# Nineteen mutants of a minibinder against UPF0102 protein AKJ08_1667

The target is the bacterial UPF0102 protein AKJ08_1667: MSRAPARPSERRARGLAAEARAAAWLEEQGWEILDRNHVCRRGEVDIVASKGDTLVFVEVRSRTGTGFGHPLESISFRKRRRVIAAATDWAVRANLLNQRFIRFDVITVIDRGEGEDELHWIEGAFDAEGAC

The starting design is a 72-residue minibinder: PSEEERERRFKEELIEEMRRRARRLRRRRRSAQDAEDAETLSMLANYLEENPGKTTPDSARLFLNFLRIVME

The predicted pose of the binder on its target:
């Protein structure tokens, strides 16, 4: 009968866990985490990391495994623009506008239940032009 | 014109457009978003002007995309 939405604390806790998992994964892959949860009025980006000459802005998604055959959803056009705007704001304020490569990645953390998870890392999920 | 000259002219035009948009935002609206957008555009324009030859293709694309977002 009740149609109460998932509590905000539950959604935030799941998102924070997925972000921490993604950040740990990136560190294991040799990336340095420069910032997390950067927010400006036009958008947000979950993780900012660097490795060599590459600066990466990462959107982290949290999912629960619910069905066979469902593909991972692409990041919407609006969300990609929010990430690009937040990335611009971050880079300007950090004075890191001379990076040779700037990349936008998506990491999806899928909770399979029973303490199991699955991590999917899409490097270059969209480009800096916001073309997607 | 050479590739380098084309890139220089594009950069100059981008600086001019960013500054024009920042001035428009400051004159027409005083919302917090307009103020933040104007500040960001001004900082980007100043960076481009003060750092000739240091802007990478990826950073230039980022700046252009931000300008497009603000213009919508």

The site on the target includes a loop carrying R41 and R42, a helical face running from R81 to R93, a loop and strand from L97 to F104, and A128 and E129 near the C-terminus. The binder meets it with its second and third helices and the loop between them.

Every structure and every effect on binding here comes from computation, not experiment. Each mutant is compared with the template, meaning the best design so far.

## 1. E3P

E3P sits in the binder's first helix, where the glutamate has no lasting contact with the target. Should it be made, recognition of the target is predicted to continue essentially unaltered. P3 makes no steady contact either. Proline often disrupts helices, but it is probably tolerated this close to the N-terminus. The starting design remains the template.

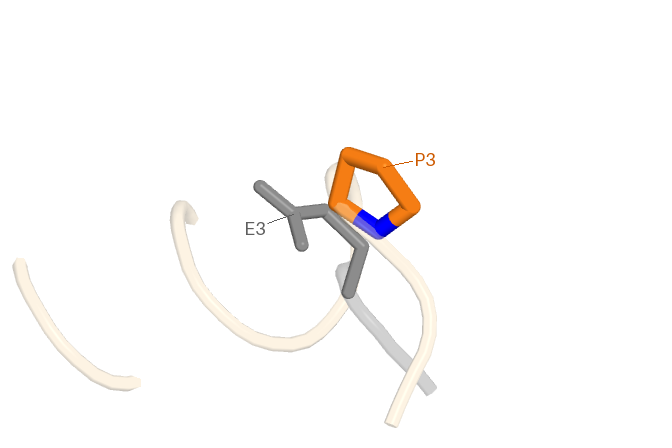
E3P has no target residue near enough to draw; in all close-ups, the old side chain is gray, the new one orange and target residues blue. Each close-up shows one of several predicted models, with close polar atoms joined by dashes; the text follows the consensus of the predictions, so the two can differ.

## 2. Y47L and F66L

Two binder aromatics become leucine: Y47 in helix 2, which rests on target L97, and F66 in helix 3, which covers target A85 and T88. Together, these substitutions yield a much looser predicted binder. No reliable bound structure emerges. Leucine may not fill the space a ring occupied, though the pair cannot tell us which position matters.

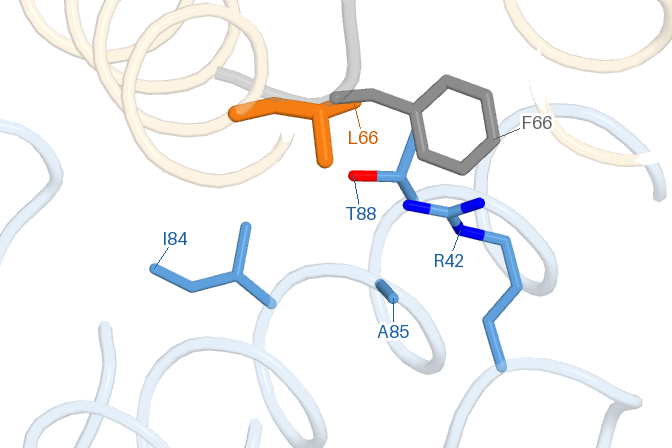
F66L with target R42, I84, A85 and T88.

## 3. N65S

Binder N65, in helix 3, hydrogen-bonds to the backbone of target A128 and lies against A128 and E129. When it comes to N65S, predicted binding gets better. Serine keeps the bond and the A128 contact, while binder L62 shifts from target F104 to I84 and binder R68 reaches target C132. A shorter polar side chain may let the helix settle more snugly. N65S joins the template.

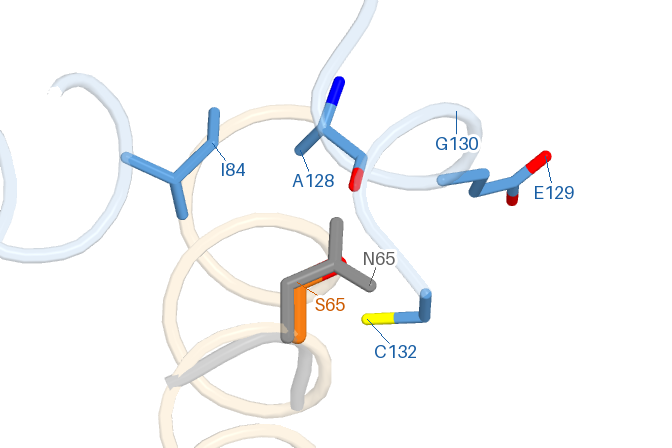
N65S with target I84, A128, E129 and C132.

## 4. D37Q

D37Q removes a negative charge from binder helix 2, where the aspartate forms a salt bridge with target R42. Under this substitution, predicted affinity moves sharply downward. The mutant cannot be placed on the target with confidence. Glutamine can hydrogen-bond but cannot offset arginine's charge, which likely explains the loss.

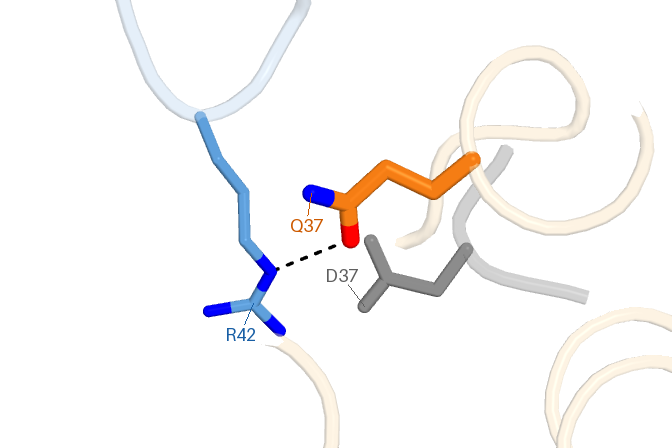
D37Q with target R42.

## 5. V70Q

V70Q changes a valine in binder helix 3 that only grazes target R42. The predicted outcome for engagement of the target is a large loss. Q70 grazes R42 too, but binder R61, L62 and S65 lose packing contacts while new contacts form around target R93 and N98. The local contacts do not explain this; perhaps the valine helps position the binder's helices.

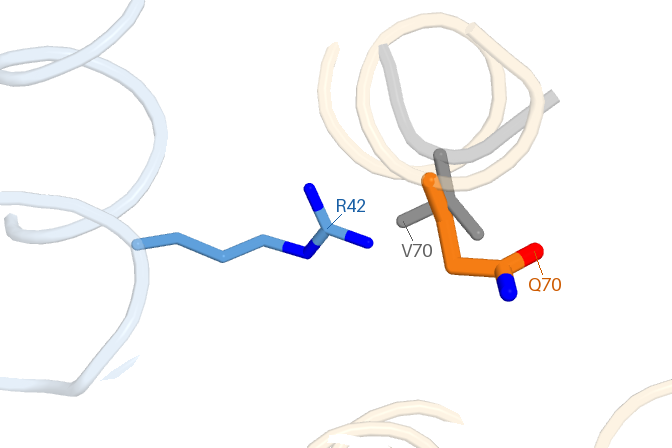
V70Q with target R42.

## 6. Q33I

Q33I puts a hydrophobic side chain in binder helix 2, where glutamine leans on target R42. The mutation largely spares predicted affinity. I33 touches both R41 and R42, presumably using the hydrocarbon stretches of their side chains. The extra contact brings no clear gain, so the template keeps Q33.

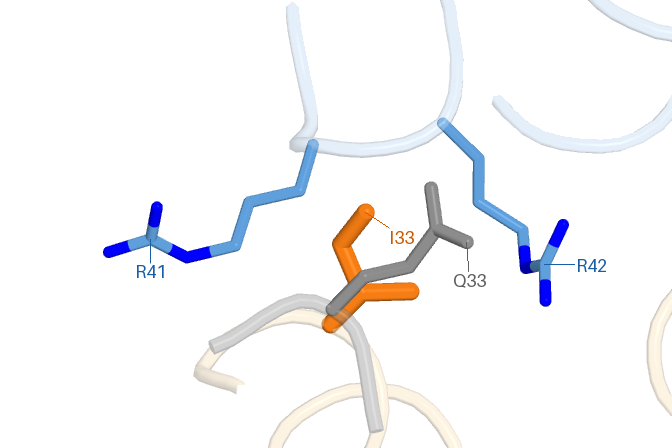
Q33I with target R41 and R42.

## 7. T56L

Binder T56, in the loop before helix 3, hydrogen-bonds to the backbone of target Q99 and touches Q99 and R100. Should T56L be made, recognition is expected to deteriorate badly. L56 has no stable target contact, and nearby binder D58 slips off target F101. Leucine is bulkier and has no hydroxyl, so it probably cannot hold this loop against the target's backbone.

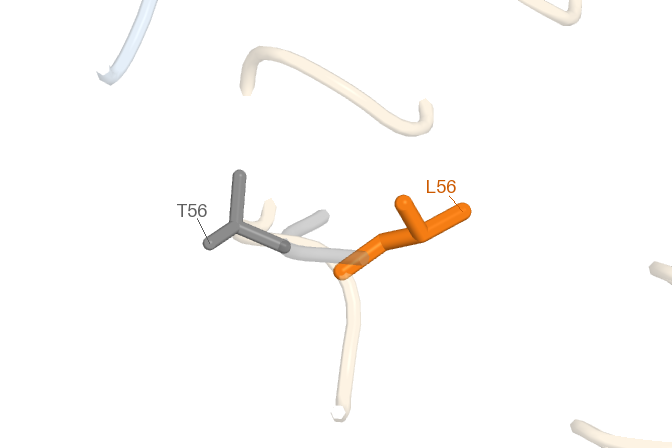
T56L, with the old binder laid onto the new pose and no target residue near enough to draw.

## 8. D58M

D58M lies early in binder helix 3, where aspartate nestles against target F101 and I102 and hydrogen-bonds to the I102 backbone. Applied to the template, it yields a far looser predicted binder, with no dependable model of the complex. Despite those hydrophobic neighbours, the likely need here is an acceptor for the strand's backbone, a role methionine fills poorly.

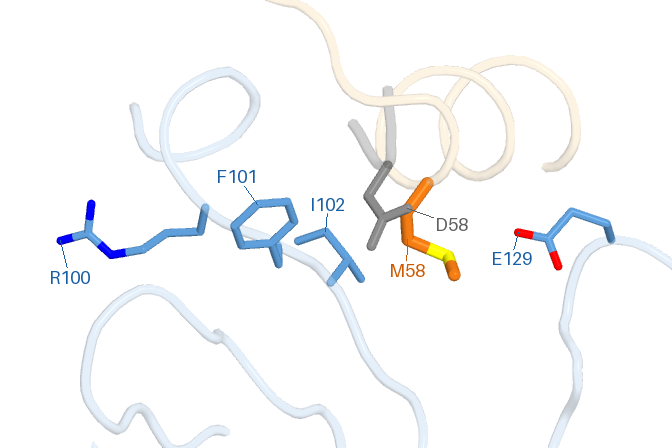
D58M with target R100, F101, I102 and E129.

## 9. E36M

Binder E36, in helix 2, holds target R41 through a salt bridge, packing and a hydrogen bond to its backbone, but also sits near the like-charged target D89. With E36M, predicted binding gets much worse. Methionine merely brushes R41. The attraction to the arginine seems to outweigh any repulsion from D89.

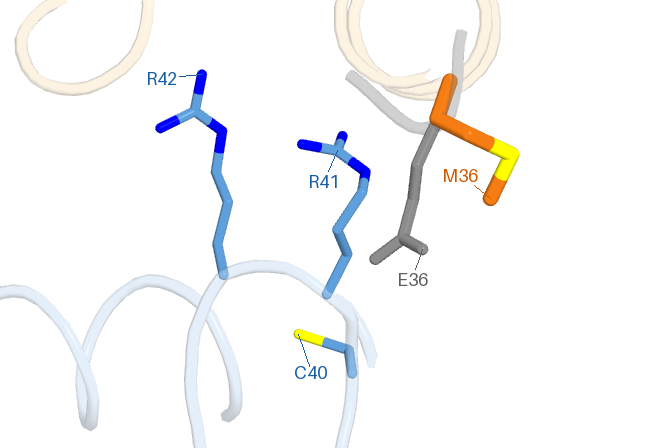
E36M with target C40, R41 and R42.

## 10. S59L and F66S

Both substitutions fall in binder helix 3, where S59 hydrogen-bonds to the backbone of target L97 and F66 covers target A85 and T88. Under the pair, computed affinity drops steeply. L59 trades its hydrogen bond for packing against L97 and I102, while S66 bonds to T88 but leaves A85. Binder A32 and E36 also lose contacts with target R41. Swapping polar and hydrophobic roles may unseat the binder, though neither substitution can be blamed alone.

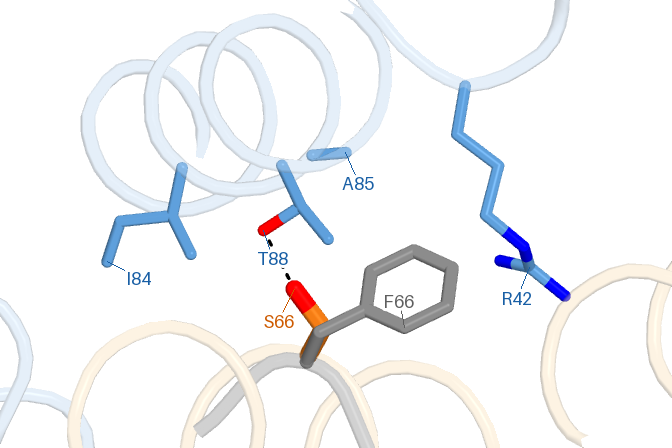
F66S with target R42, I84, A85 and T88.

## 11. I69W

I69W enlarges a residue in binder helix 3 that fits among target R42, R81 and I84. The computed outcome is a major loss of engagement, and no convincing bound arrangement is found. Tryptophan is probably too large for a space bordered by three target side chains.

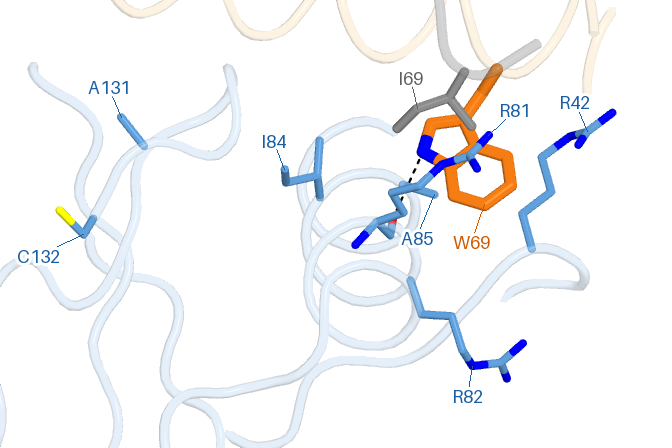
I69W with target R42, R81, I84 and nearby residues.

## 12. D37W and M43Y

Binder helix 2 receives two aromatics, replacing D37, the salt-bridge partner of target R42, and M43, which touches target V92. These mutations severely compromise predicted affinity. W37 lies against R42 and A85, and Y43 still meets V92, but the salt bridge is gone and binder I69 loses R42. As with D37Q, the missing charge is a plausible cause, although M43Y may contribute.

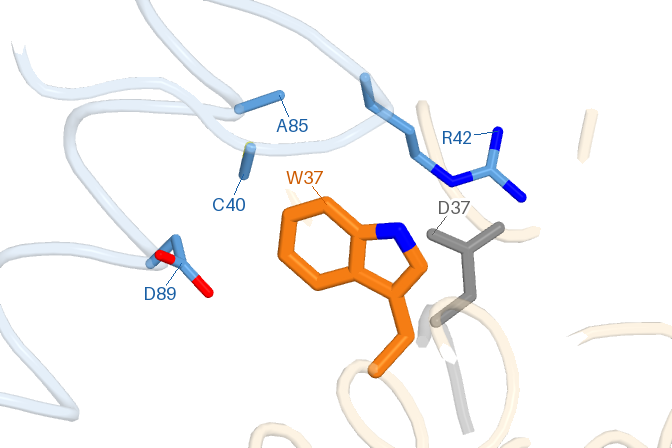
D37W with target C40, R42, A85 and D89.

## 13. Q33W and I69D

This mutant replaces binder Q33, which leans on target R42, and binder I69, which contacts target R42, R81 and I84. Should both substitutions be made, recognition is predicted to deteriorate greatly. W33 meets R41 instead, and D69 forms a salt bridge with R81 but gives up isoleucine's packing. A charge pair may be a poor trade for that fit, though the tryptophan could also be responsible.

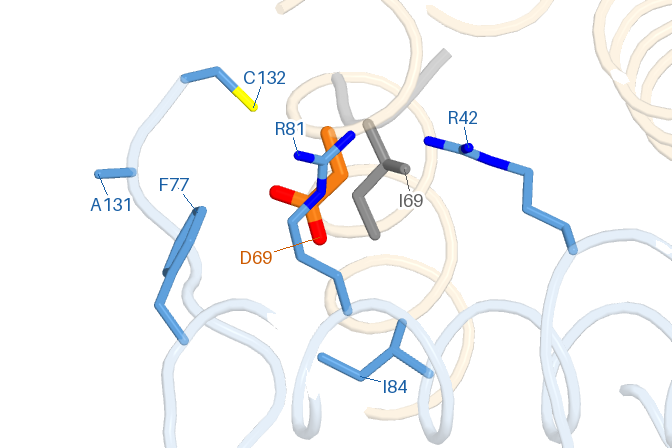
I69D with target R42, F77, R81 and I84.

## 14. Q33E and I69A

Here binder Q33, beside target R42, becomes acidic, and binder I69, among target R42, R81 and I84, shrinks to alanine. The combination yields a much looser predicted binder with no trustworthy bound structure. Since position 33 accepts isoleucine and every mutant that changes I69 fares badly, lost packing at 69 is the likelier cause, but Q33E is untested alone.

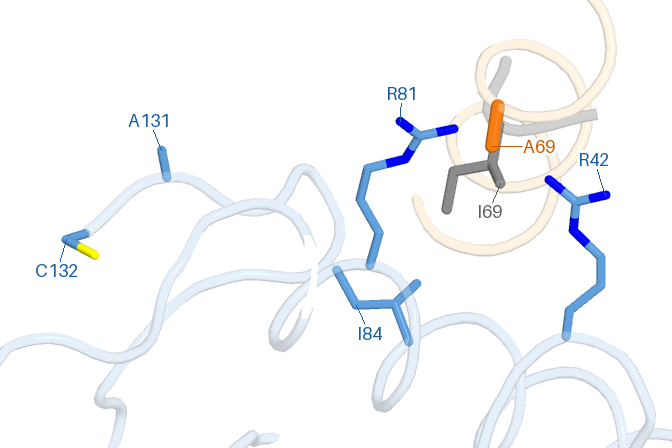
I69A with target R42, R81 and I84.

## 15. E39D and Y47F

In binder helix 2, E39D shortens an acid with no steady target contact, and Y47F removes the hydroxyl from the ring resting on target L97. For this pair, predicted binding stays about where it was. D39 remains unengaged, while F47 touches L97 and N98. The hydroxyl appears dispensable, and the template is unchanged.

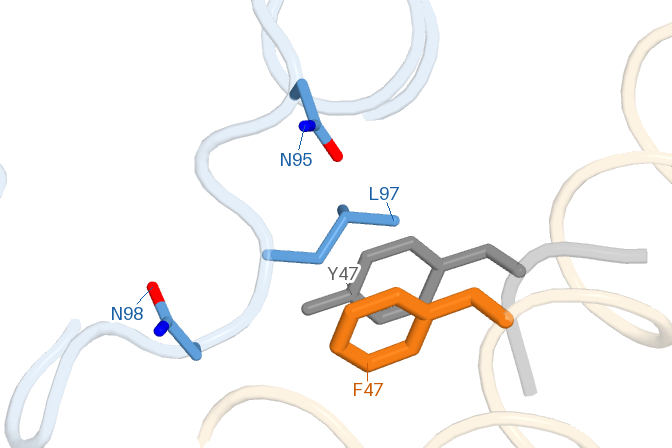
Y47F with target N95, L97 and N98.

## 16. T56S and E72D

Two binder residues are trimmed: T56, which hydrogen-bonds to the backbone of target Q99 and touches Q99 and R100, and the C-terminal E72, which pairs with target R81. Under these substitutions, predicted affinity moves upward. S56 keeps the hydrogen bond and the R100 contact, and D72 keeps the salt bridge. Shorter side chains may make the same bonds with less strain, but the credit cannot be divided. Both enter the template.

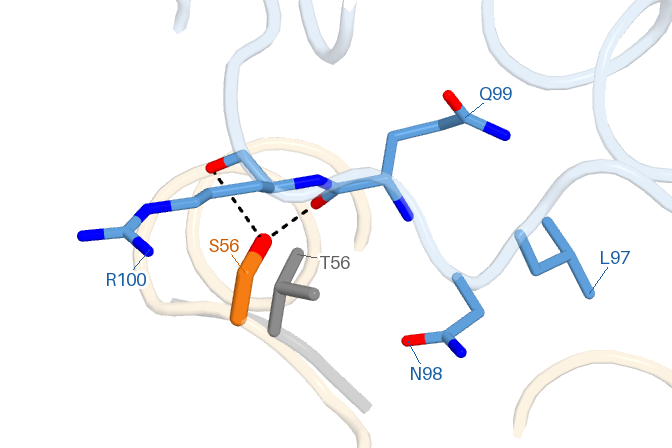
T56S with target L97, N98, Q99 and R100.

## 17. A60V

A60V adds bulk in binder helix 3, at an alanine with no lasting target contact. The predicted outcome for engagement is an improvement. V60 has no such contact either; elsewhere, binder D72 gains packing against target R81, and binder E36 loses its hydrogen bond to target R41's backbone. These contacts offer no clear explanation, though valine might firm up the binder's own fold. A60V is carried forward.

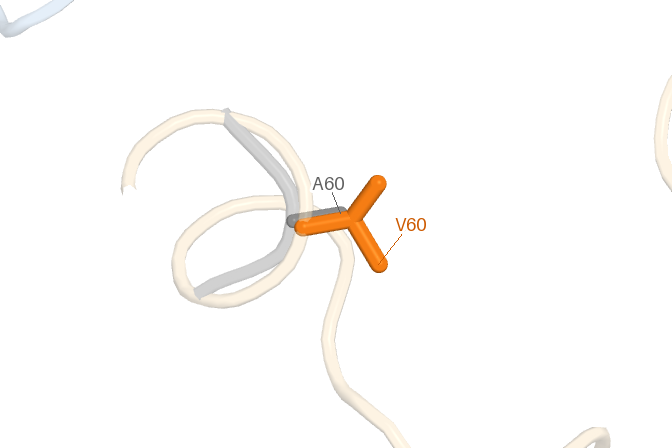
A60V, with no target residue near enough to draw.

## 18. T40I

T40I alters a threonine in binder helix 2 that skims target T88, D89 and V92. The mutation leaves predicted affinity roughly intact. I40 settles against D89, but a hydrophobic group probably gains little beside a carboxylate. The template keeps T40.

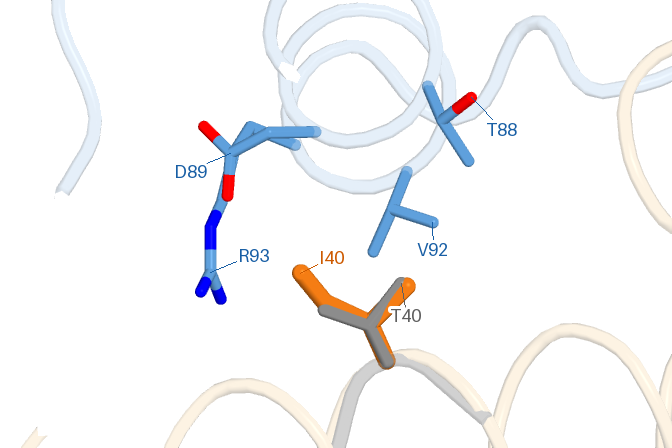
T40I with target T88, D89, V92 and R93.

## 19. Y47R and T55V

Binder Y47 now rests on target L97 and N98, while binder loop residue T55 only brushes N98. Should Y47R and T55V be made, recognition is expected to continue much as before. R47 hydrogen-bonds to the backbone of target V92 and lies along V92, N95 and L97; V55 still just brushes N98. Arginine's long side chain apparently can stand in for the ring. Neither substitution is kept.

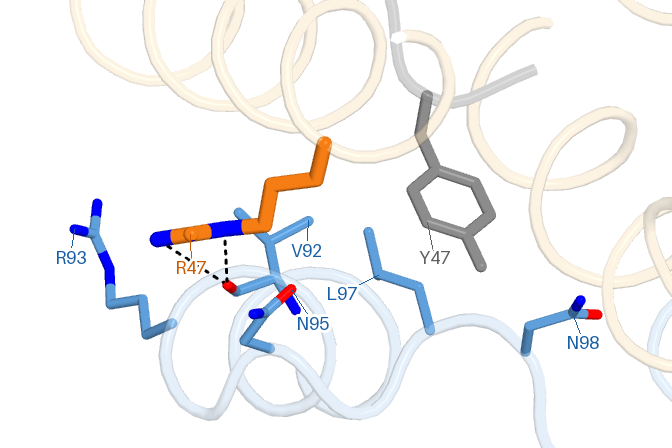
Y47R with target V92, R93, N95, L97 and N98.

## The best design and what the target wants

The best design combines T56S, A60V, N65S and E72D, has a confidently modelled interface, and is predicted to bind far better than the start: PSEEERERRFKEELIEEMRRRARRLRRRRRSAQDAEDAETLSMLANYLEENPGKTSPDSVRLFLSFLRIVMD

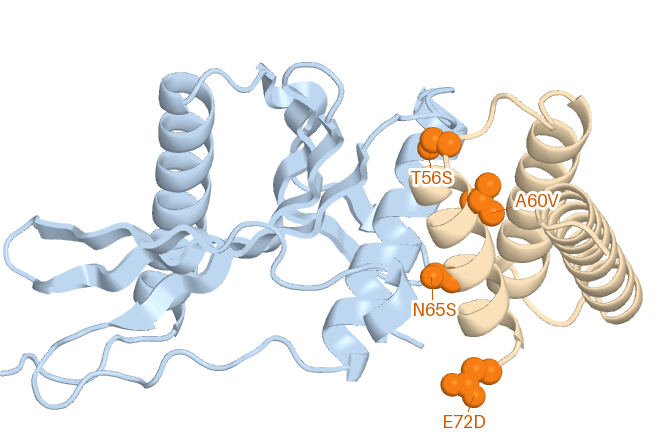
The whole final complex, with the target pale blue, the binder pale orange and side chains that differ from the start as orange spheres.

The predictions favor acids facing the target's arginines: binder E36 for R41, D37 for R42 and D72 for R81. They also favor small polar side chains that bond to the target's backbone: binder S56 to Q99, D58 to I102, S59 to L97 and S65 to A128. The evidence for positions 59 and 72, and for serine at 56, comes only from double mutants.

Against the target's helical face, the models prefer a medium-sized hydrophobic residue at binder position 69, and probably a ring at 66 to cover A85 and T88. Valines at binder positions 60 and 70 are favored for less obvious reasons. Positions 33, 40 and 47 allow some variety, without a predicted gain.

The changes to avoid, by these predictions, are neutralizing the acids at 36 and 37, replacing backbone-binding groups with hydrophobic side chains, and crowding position 69.